# Mutating an antibody Fv against a RimJ/RimL family acetyltransferase

The surface this antibody covers combines exposed loops with short pieces of helix and strand, drawn from two distant parts of the target's sequence. The target is a RimJ/RimL family protein N-acetyltransferase from Chitinophagaceae.

Target sequence: MEIFASTPRLILREMIPADAPGMLALDGDPAVVQYVGGITISTLDEAREKIRFIRQQYASNRIGRWAVIEKSSNNFVGWAGLKLVTEPVHQQVNFYDVGYRFIPQYWGKGYATECAIASLKYGFEQLQPDYLYAWTDAGNAASAHVLTKVGFQLTDTFIHDGVPSNWFEISRVSWQSRIR

Starting antibody: VH: QVQLQQSDAELVKPGASVKISCKASGYISNLGVLHWVKQKPEQGLEWIGYIISYNGNTKYNEKFKGKATLTADKSSSTAYMQLNSLTSEDSAVYFCKMAGKEYWGQGTTLTVSS VL: DIVMTQSQKFMSTSLGNRVSVTCKASQNVYSKLAWFQQKPGQSPKTLIYSASNRHSGVPDRFTGSGSGTDFTLTINNVQSEDLAEYFCQQLDSLPLTFGGGTKLEIK

Folding the sequences together gives this model.
């Protein structure tokens, strides 16, 4: 089980089959999936399938979303990190997307910000792209706030499968300037 | 469970204005992005526009600029569509729908009677 | 504006038969197309998203196919509850546009 990052309060590690109860608590909650298609899961088998999909990305792309573990409780609180997007989105292809989701009881603690910071550091230091990207449902103010706070710039808007969406970018140069 | 509840059917005279509401209930504290759609029996479905509920930003189908005005009240999780200068061509069923989701309002029938 | 054309406005069939509803886009919409079912007096209901993916709870006798500009909704083993109007909608660009609809009648 590989650890990708450690923050003051969180461990970001390889997602494993044992995380299925946590994944069900996460993606089984309508509030969590509101801005990402609105489709919940209801069984452990569905949660295992989502974990299998993420683990296939580790094998195929050498990167994928990480389990987020709260240090104080050892609880699974959500997922975060980088994904290689191989399909075209907003005129980009083969780019790294920064993303995160948290079980609602852990909202409002600044965990999304901690994970986004850690994801930028890992991405620029280990994967070394010129840019990192994110996009959000245009109605998702909380996610836009987190992305802006950690240094992403809103550079465009677009329609993603009928959903008005915001496109965010951060260059390696801009990121290096911020951490100095 | 999210529900979108629209205001009741309206019967109005030509030249009037009407304001149709769409209220979200359940676990969602805001509407996100909300689409509005017009349906006439013989002309099918037309997209009117959307509103981003938290900041009020809108995008309109060019056909509906000046006809429709979209607003939202974050505190009540309610969006509104005002239709102005009504004619018989505005008689239709109007739906609200959350973007990227399968939550449609039940529809509001507007009848503009001369 | 992207024009979505459903060339057949009405279709009539018998229980158990197979029907195909077609939809053509005036330009490439990739796979960004949904199919909706609307029964009289009801809101539309999503059957198919992303051209070929069934929405949760939709029977597998409904299948979507196609990409680019030509799309098909196929209903196998038509049931009495399939009496409805069927619409396509492109989700690629604004304004979002719908096909004119196809009313399925069951004898």
């Amino acid at each position: 089980m590989e650890i990708f990052a450690s923050t003051p309060r969180l461990i970001l590690r390889e997602m494993i089959p044992a995380d299925a109860p946590g994944m069900l608590a996460l993606d089984g909650d309508p509030a969590v999936v509101q801005y990402v298609g609105g489709i919940t899961i209801s069984t452990l088998d569905e949660a295992r399938e989502k974990i299998r999909f993420i683990r296939q990305q580790y094998a195929s792309n050498r990167i994928g979303r990480w389990a987020v573990i709260e240090k104080s409780s050892n609880n699974f609180v959500g997922w975060a990190g980088l994904k290689l997007v191989t399909e075209p989105v907003h005129q980009q292809v083969n780019f790294y997307d920064v993303g995160y989701r948290f079980i609602p009881q852990y909202w409002g603690k600044g965990y999304a910000t901690e994970c986004a910071i850690a994801s930028l550091k890992y991405g620029f230091e280990q994967l070394q792209p010129d840019y990192l990207y994110a996009w959000t449902d245009a109605g998702n103010a909380a996610s836009a706030h987190v992305l802006t706070k950690v240094g992403f710039q809103l550079t465009d808007t677009f329609i993603h499968d009928g959903v008005p969406s915001n496109w965010f970018e951060i260059s390696r140069v801009s990121w290096q300037s911020r951490i100095r | 469970q999210v529900q979108l509840q629209q205001s009741d059917a309206e019967l109005v005279k030509p030249g009037a204005s009407v304001k149709i509401s769409c209220k979200a209930s359940g676990y969602i504290s805001n509407l996100g992005v909300l689409h509005w759609v017009k349906q006439k029996p013989e002309q099918g479905l037309e997209w009117i526009g959307y509103i981003i509920s938290y900041n009020g930003n809108t995008k309109y189908n060019e056909k509906f600029k000046g006809k429709a005005t979209l607003t939202a009240d974050k505190s009540s999780s309610t969006a509104y569509m005002q239709l102005n200068s009504l004619t018989s061509e505005d008689s239709a069923v109007y739906f609200c729908k959350m973007a990227g989701k399968e939550y449609w309002g039940q529809g509001t029938t507007l009848t503009v009677s001369s | 504006d992207i024009v979505m054309t459903q060339s057949q406005k009405f279709m009539s069939t018998s229980l158990g038969n197979r029907v195909s509803v077609t939809c053509k886009a005036s330009q490439n919409v990739y796979s960004k197309l949904a199919w909706f079912q609307q029964k009289p007096g009801q809101s539309p209901k999503t059957l198919i998203y992303s051209a070929s993916n069934r929405h949760s709870g939709v029977p597998d006798r409904f299948t979507g196919s196609g990409s680019g500009t030509d799309f098909t909704l196929t209903i196998n083993n038509v049931q009495s509850e399939d009496l409805a109007e069927y619409f396509c909608q492109q989700l690629d660009s604004l304004p979002l546009t719908f096909g004119g609809g196809t009313k399925l009648e069951i004898k």

All structures and binding effects here come from computation rather than experiment. VH and VL are each numbered sequentially, not by an antibody numbering scheme. The starting antibody, which has no reliably modelled position on the target, is the first running best.

## Round 1: VL L91F

VL L91F, in CDR-L3, ranks worse than the start and is dropped. An aromatic ring replaces a branched aliphatic side chain, but neither complex is modelled firmly enough to explain the loss.

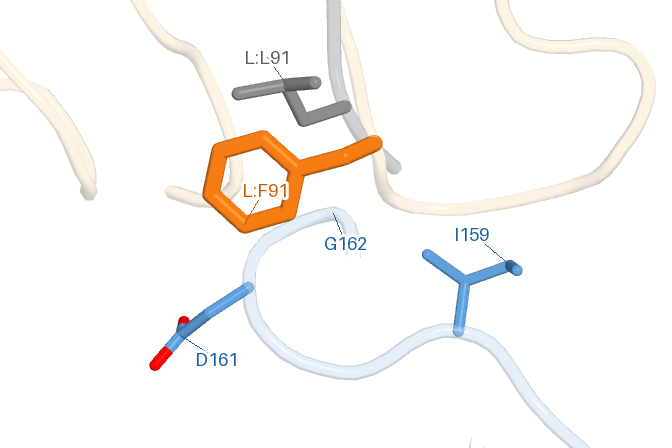
VL L91F near target Ile159, Asp161 and Gly162, with the old side chain gray, the new one orange and target residues blue. Each close-up shows one of several predicted models, with close polar atoms joined by dashes; only those that persist from model to model count as bonds in the text.

## Round 2: VH Y103H

VH Y103H, in CDR-H3, scores level with the start. With the smaller, more polar ring, the antibody's placement remains uncertain, so no contacts can be compared. Tyr103 stays.

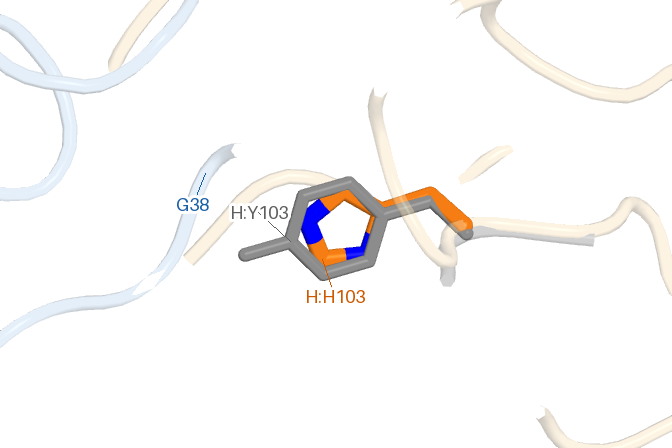
VH Y103H beside target Gly38.

## Round 3: VL D92N

VL D92N, in CDR-L3, is predicted to be advantageous and becomes the running best. The complex can now be modelled with confidence, although Asn92 only grazes target Ile159. So faint a contact hardly explains the gain. Removing a negative charge may help near a target loop that carries its own, Asp161.

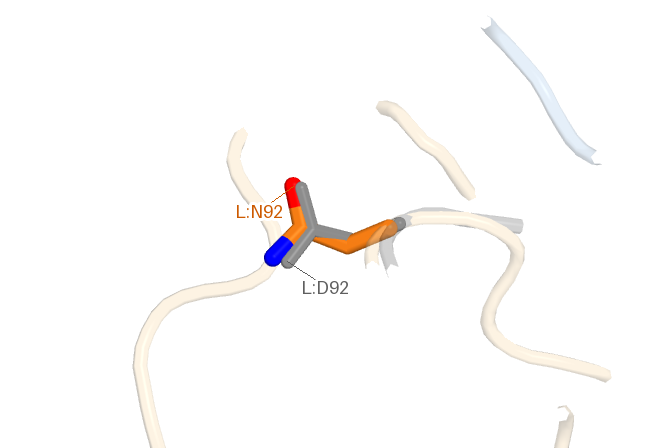
VL D92N, with no target residue near enough to draw.

## Round 4: VH K101H

VH K101H, in CDR-H3, is predicted to boost binding greatly and is carried forward. Lys101 rests against target Gln34. His101 keeps that contact, adds a hydrogen bond to the Gln34 backbone and reaches target Gly38. A compact polar ring may suit this exposed backbone better than a long, flexible, charged chain.

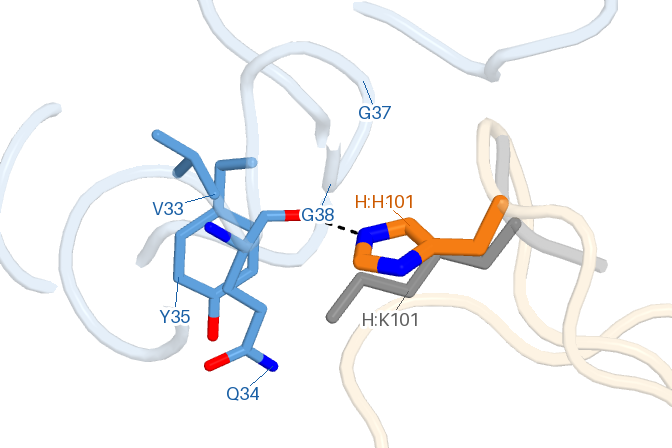
VH K101H with target Val33, Gln34, Tyr35, Gly37 and Gly38.

## Round 5: VH Y54H/VL L94P

Together, VH Y54H and VL L94P score far below the running best, and both are discarded. In CDR-H2, His54 retains tyrosine's contacts with target Gly139 and Ala141 and adds a hydrogen bond to the backbone of target Ala138. In CDR-L3, Pro94 meets target Ile159 as leucine does. These contacts do not explain the drop. A smaller ring or a proline-constrained loop could be responsible, but the pair cannot be separated.

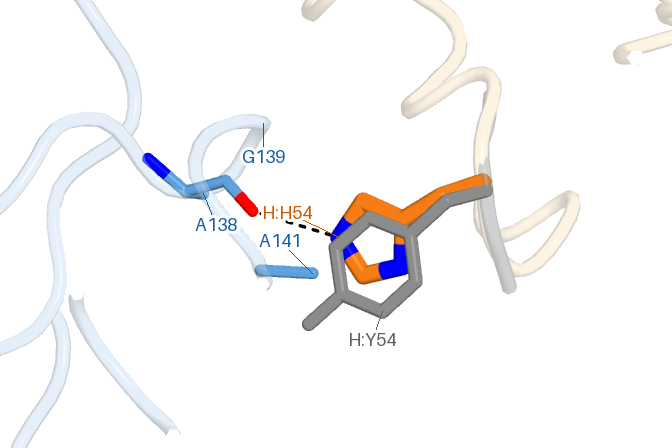
VH Y54H next to target Ala138, Gly139 and Ala141.

## Round 6: VL S93Q

VL S93Q, in CDR-L3, is predicted to be tolerated, with no gain. Neither serine nor the longer glutamine makes lasting contact with the target, and Ser93 is retained.

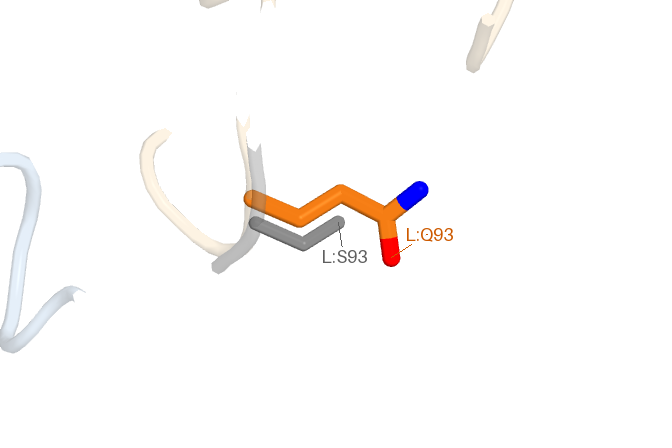
VL S93Q, with no target residue within drawing range.

## Round 7: VH A99I

VH A99I, in CDR-H3, is predicted to diminish binding and is rejected. Ala99 sits against target Val163, while isoleucine also reaches target Gly162. However, VH His35 loses its hydrogen bond to the Gly162 backbone. The added bulk probably crowds this loop, gaining a contact at the expense of a well-placed polar bond.

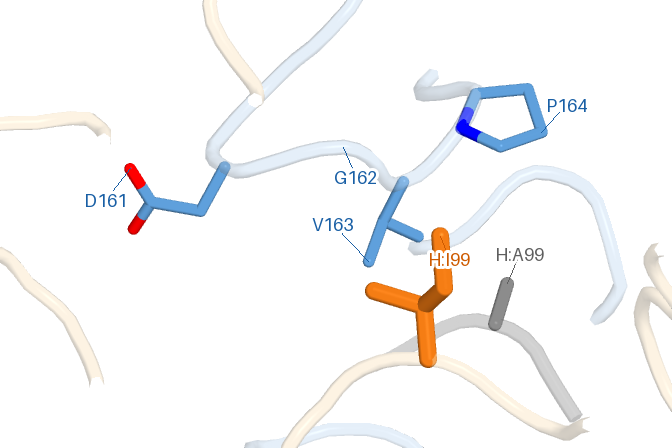
VH A99I alongside target Asp161, Gly162, Val163 and Pro164.

## Round 8: VH Y27F

With VH Y27F, in CDR-H1, the design ranks about the same. Both rings lie against target Pro30, suggesting that the tyrosine hydroxyl adds little to this nonpolar contact. The running best is unchanged.

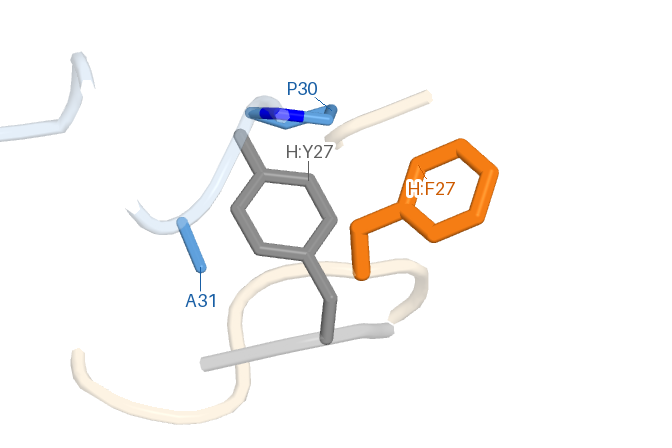
VH Y27F near target Pro30 and Ala31.

## Round 9: VH Y54F/VL Y49R

VH Y54F and VL Y49R are predicted to be neutral as a pair and are not adopted. Phe54 covers target Gly139 and Ala141 just as tyrosine does. In the VL framework, Arg49 preserves the contact with target Ile39, plausibly through its long hydrocarbon stem. VH Met98 also gains contact with target Gln34. Both substitutions look acceptable, though opposing effects could cancel.

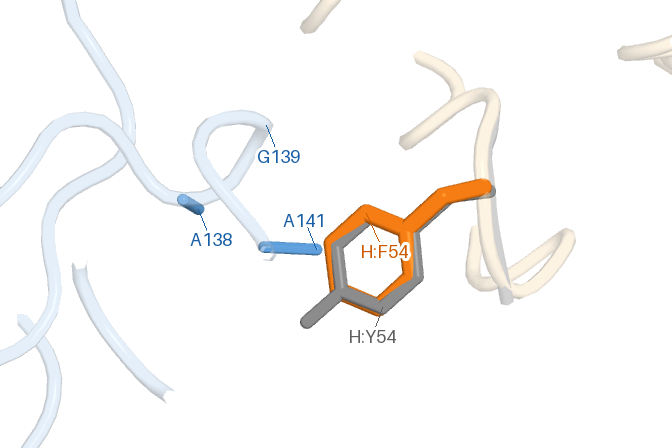
VH Y54F beside target Ala138, Gly139 and Ala141.

## Round 10: VL H55T

VL H55T, in CDR-L2, scores above the running best and replaces it. His55 only brushes target Ile39, whereas Thr55 settles against it. Threonine's short, methyl-bearing branch may fit the isoleucine more snugly. Elsewhere, VH Ile28 picks up target Ala31 and VH Met98 meets target Gln34, so a broader adjustment may contribute.

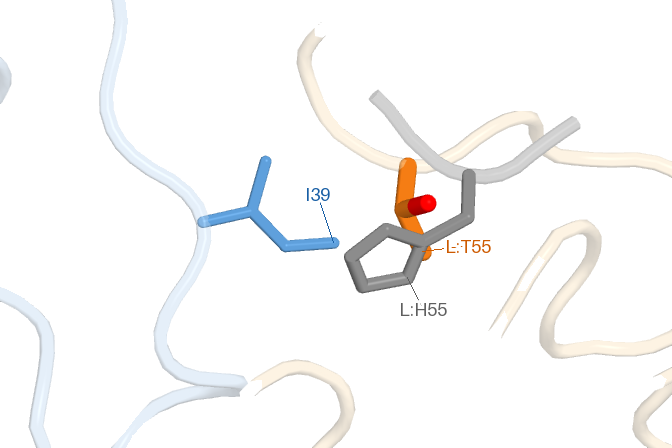
VL H55T and target Ile39.

## Round 11: VL S93Q

On the updated running best, VL S93Q again leaves the ranking essentially unchanged. Neither side chain engages the target steadily, which probably accounts for the indifference. Serine stays.

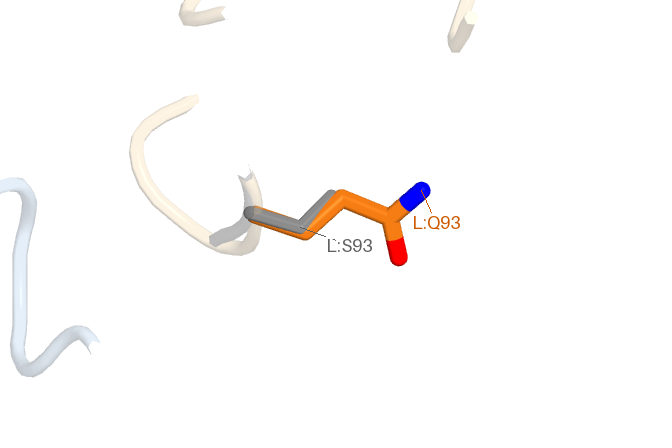
VL S93Q, with no target residue close enough to show.

## Round 12: VL Y49D

The framework mutation VL Y49D is predicted to be severely damaging and is discarded. Tyr49 leans on target Ile39, but aspartate loses that contact, and a new hydrogen bond from VH Asn30 to target Gln34 does not compensate. Since arginine keeps the contact in round 9, the need seems to be for reach and nonpolar surface, which a short carboxylate lacks.

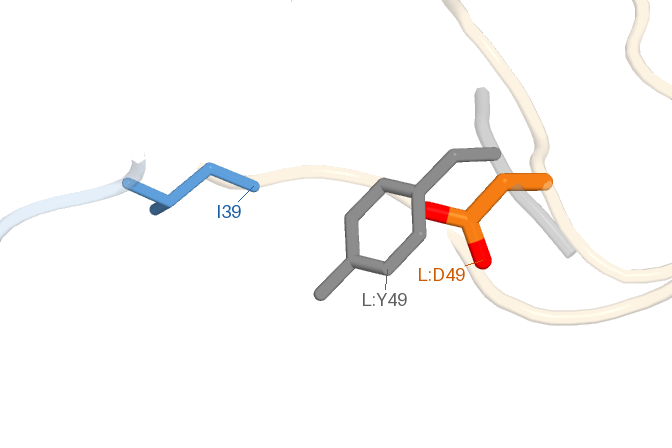
VL Y49D near target Ile39.

## Round 13: VH Y27P/VL K32H

The combination VH Y27P/VL K32H ranks better, and both mutations enter the running best. In CDR-H1, Tyr27 by now only skims target Pro30 and Ala31, while Pro27 nestles against Pro30. In CDR-L1, His32 exchanges lysine's salt bridge to target Asp161 for a hydrogen bond and stays in close contact. Tighter nonpolar packing or a less flexible partner for the aspartate could help, but neither mutation is tested alone.

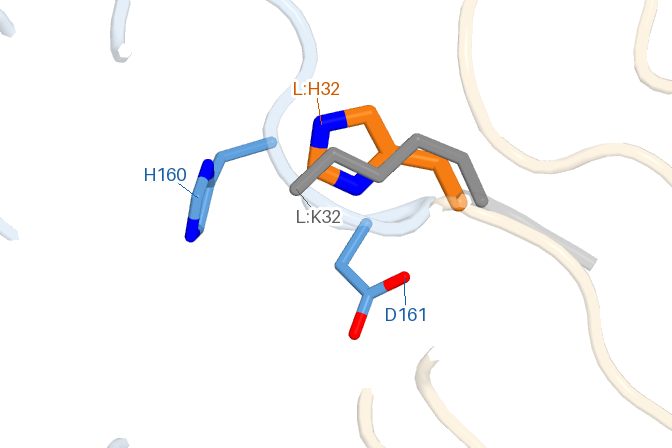
VL K32H with target His160 and Asp161.

## Round 14: VL S31G

VL S31G, in CDR-L1, scores on a par with the running best and is not kept. Removing the serine side chain loses only a glancing contact with target Asp161, which apparently contributes little.

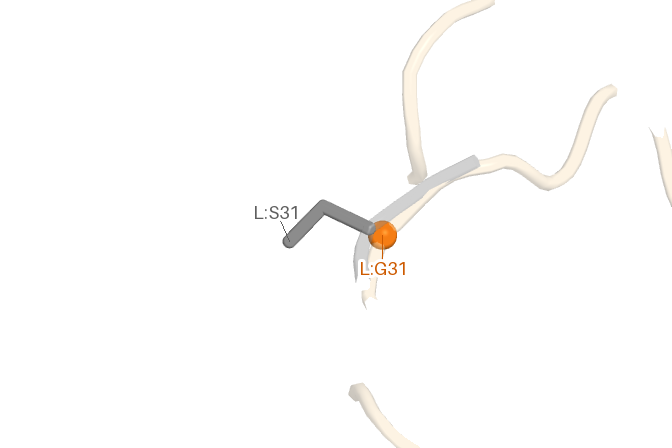
VL S31G, with no target residue near enough to appear.

## Round 15: VH I28T/VH Y54V

VH I28T/VH Y54V is predicted to diminish binding sharply, so neither is retained. In CDR-H1, Ile28 lies against target Pro30 and Gln34, but threonine keeps only a faint touch on Gln34. In CDR-H2, Val54 holds target Gly139 and loses Ala141. VH Val2 and Val33 also lose target Pro30 and Ala138, respectively, although VL Tyr30 gains target Pro88. Shrinking both side chains probably loosens the VH face, with the share of each unknown.

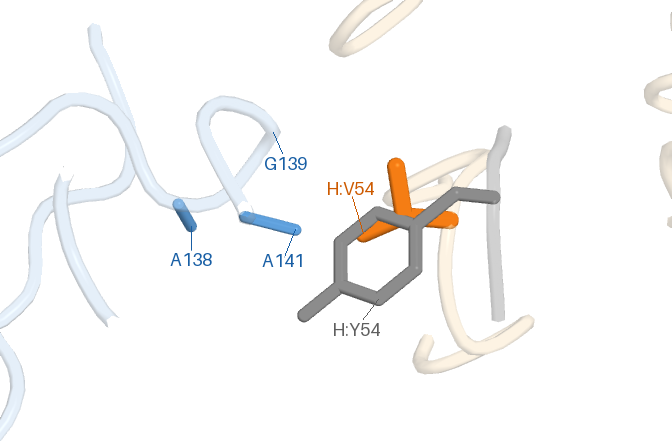
VH Y54V by target Ala138, Gly139 and Ala141.

## The resulting antibody

The overall best is the round 13 design, carrying VH Y27P/K101H and VL K32H/H55T/D92N. It ranks far better than the start, and its interface is predicted with confidence.

Final antibody: VH: QVQLQQSDAELVKPGASVKISCKASGPISNLGVLHWVKQKPEQGLEWIGYIISYNGNTKYNEKFKGKATLTADKSSSTAYMQLNSLTSEDSAVYFCKMAGHEYWGQGTTLTVSS VL: DIVMTQSQKFMSTSLGNRVSVTCKASQNVYSHLAWFQQKPGQSPKTLIYSASNRTSGVPDRFTGSGSGTDFTLTINNVQSEDLAEYFCQQLNSLPLTFGGGTKLEIK

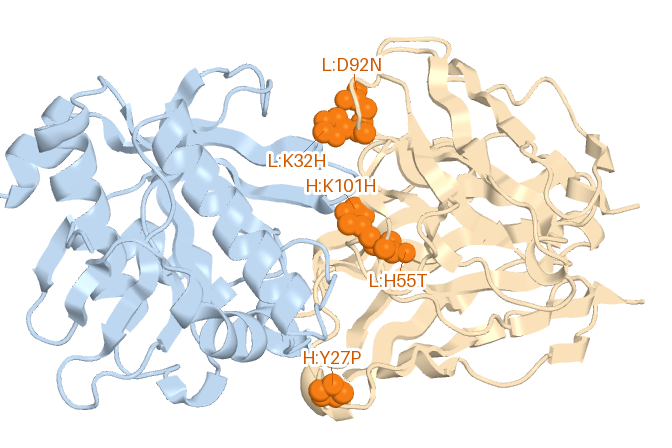
The whole final complex, with the target pale blue, the antibody pale orange and side chains that differ from the start as orange spheres.

## What the predictions favor against this target

Along target residues 30 to 40, the predictions favor close nonpolar packing supported by hydrogen bonds. VH Val2, Pro27 and Ile28 surround target Pro30, while VH Asn30 bonds to target Gln34 and Tyr35. Histidine is strongly preferred to lysine at VH 101, although its bond in the final model is backbone to backbone, with target Gly37. Target Ile39 meets VH Glu102, a compact threonine at VL 55 and a long or aromatic side chain at VL 49.

At target Ala138 to Ala141, VH Val33, Ile52 and Tyr54 provide hydrophobic cover. A large aromatic looks safest at VH 54, though every substitution there comes paired with another.

The loop from target Ile159 to Pro164 suits neutral polar partners amid nonpolar ones. VL His32 and Ser50 hydrogen-bond to target Asp161, and VH His35 and the VL Leu91 backbone bond to target Gly162. VL Leu94 and Leu96, with VH Ala99 and Tyr50, pack around this loop.

The predictions argue against extra bulk at VH 99 or VL 91, aspartate at VL 49 or 92, and the combinations VH Y54H/VL L94P and VH I28T/VH Y54V. The substitutions tried at VL 31 and 93 make little difference.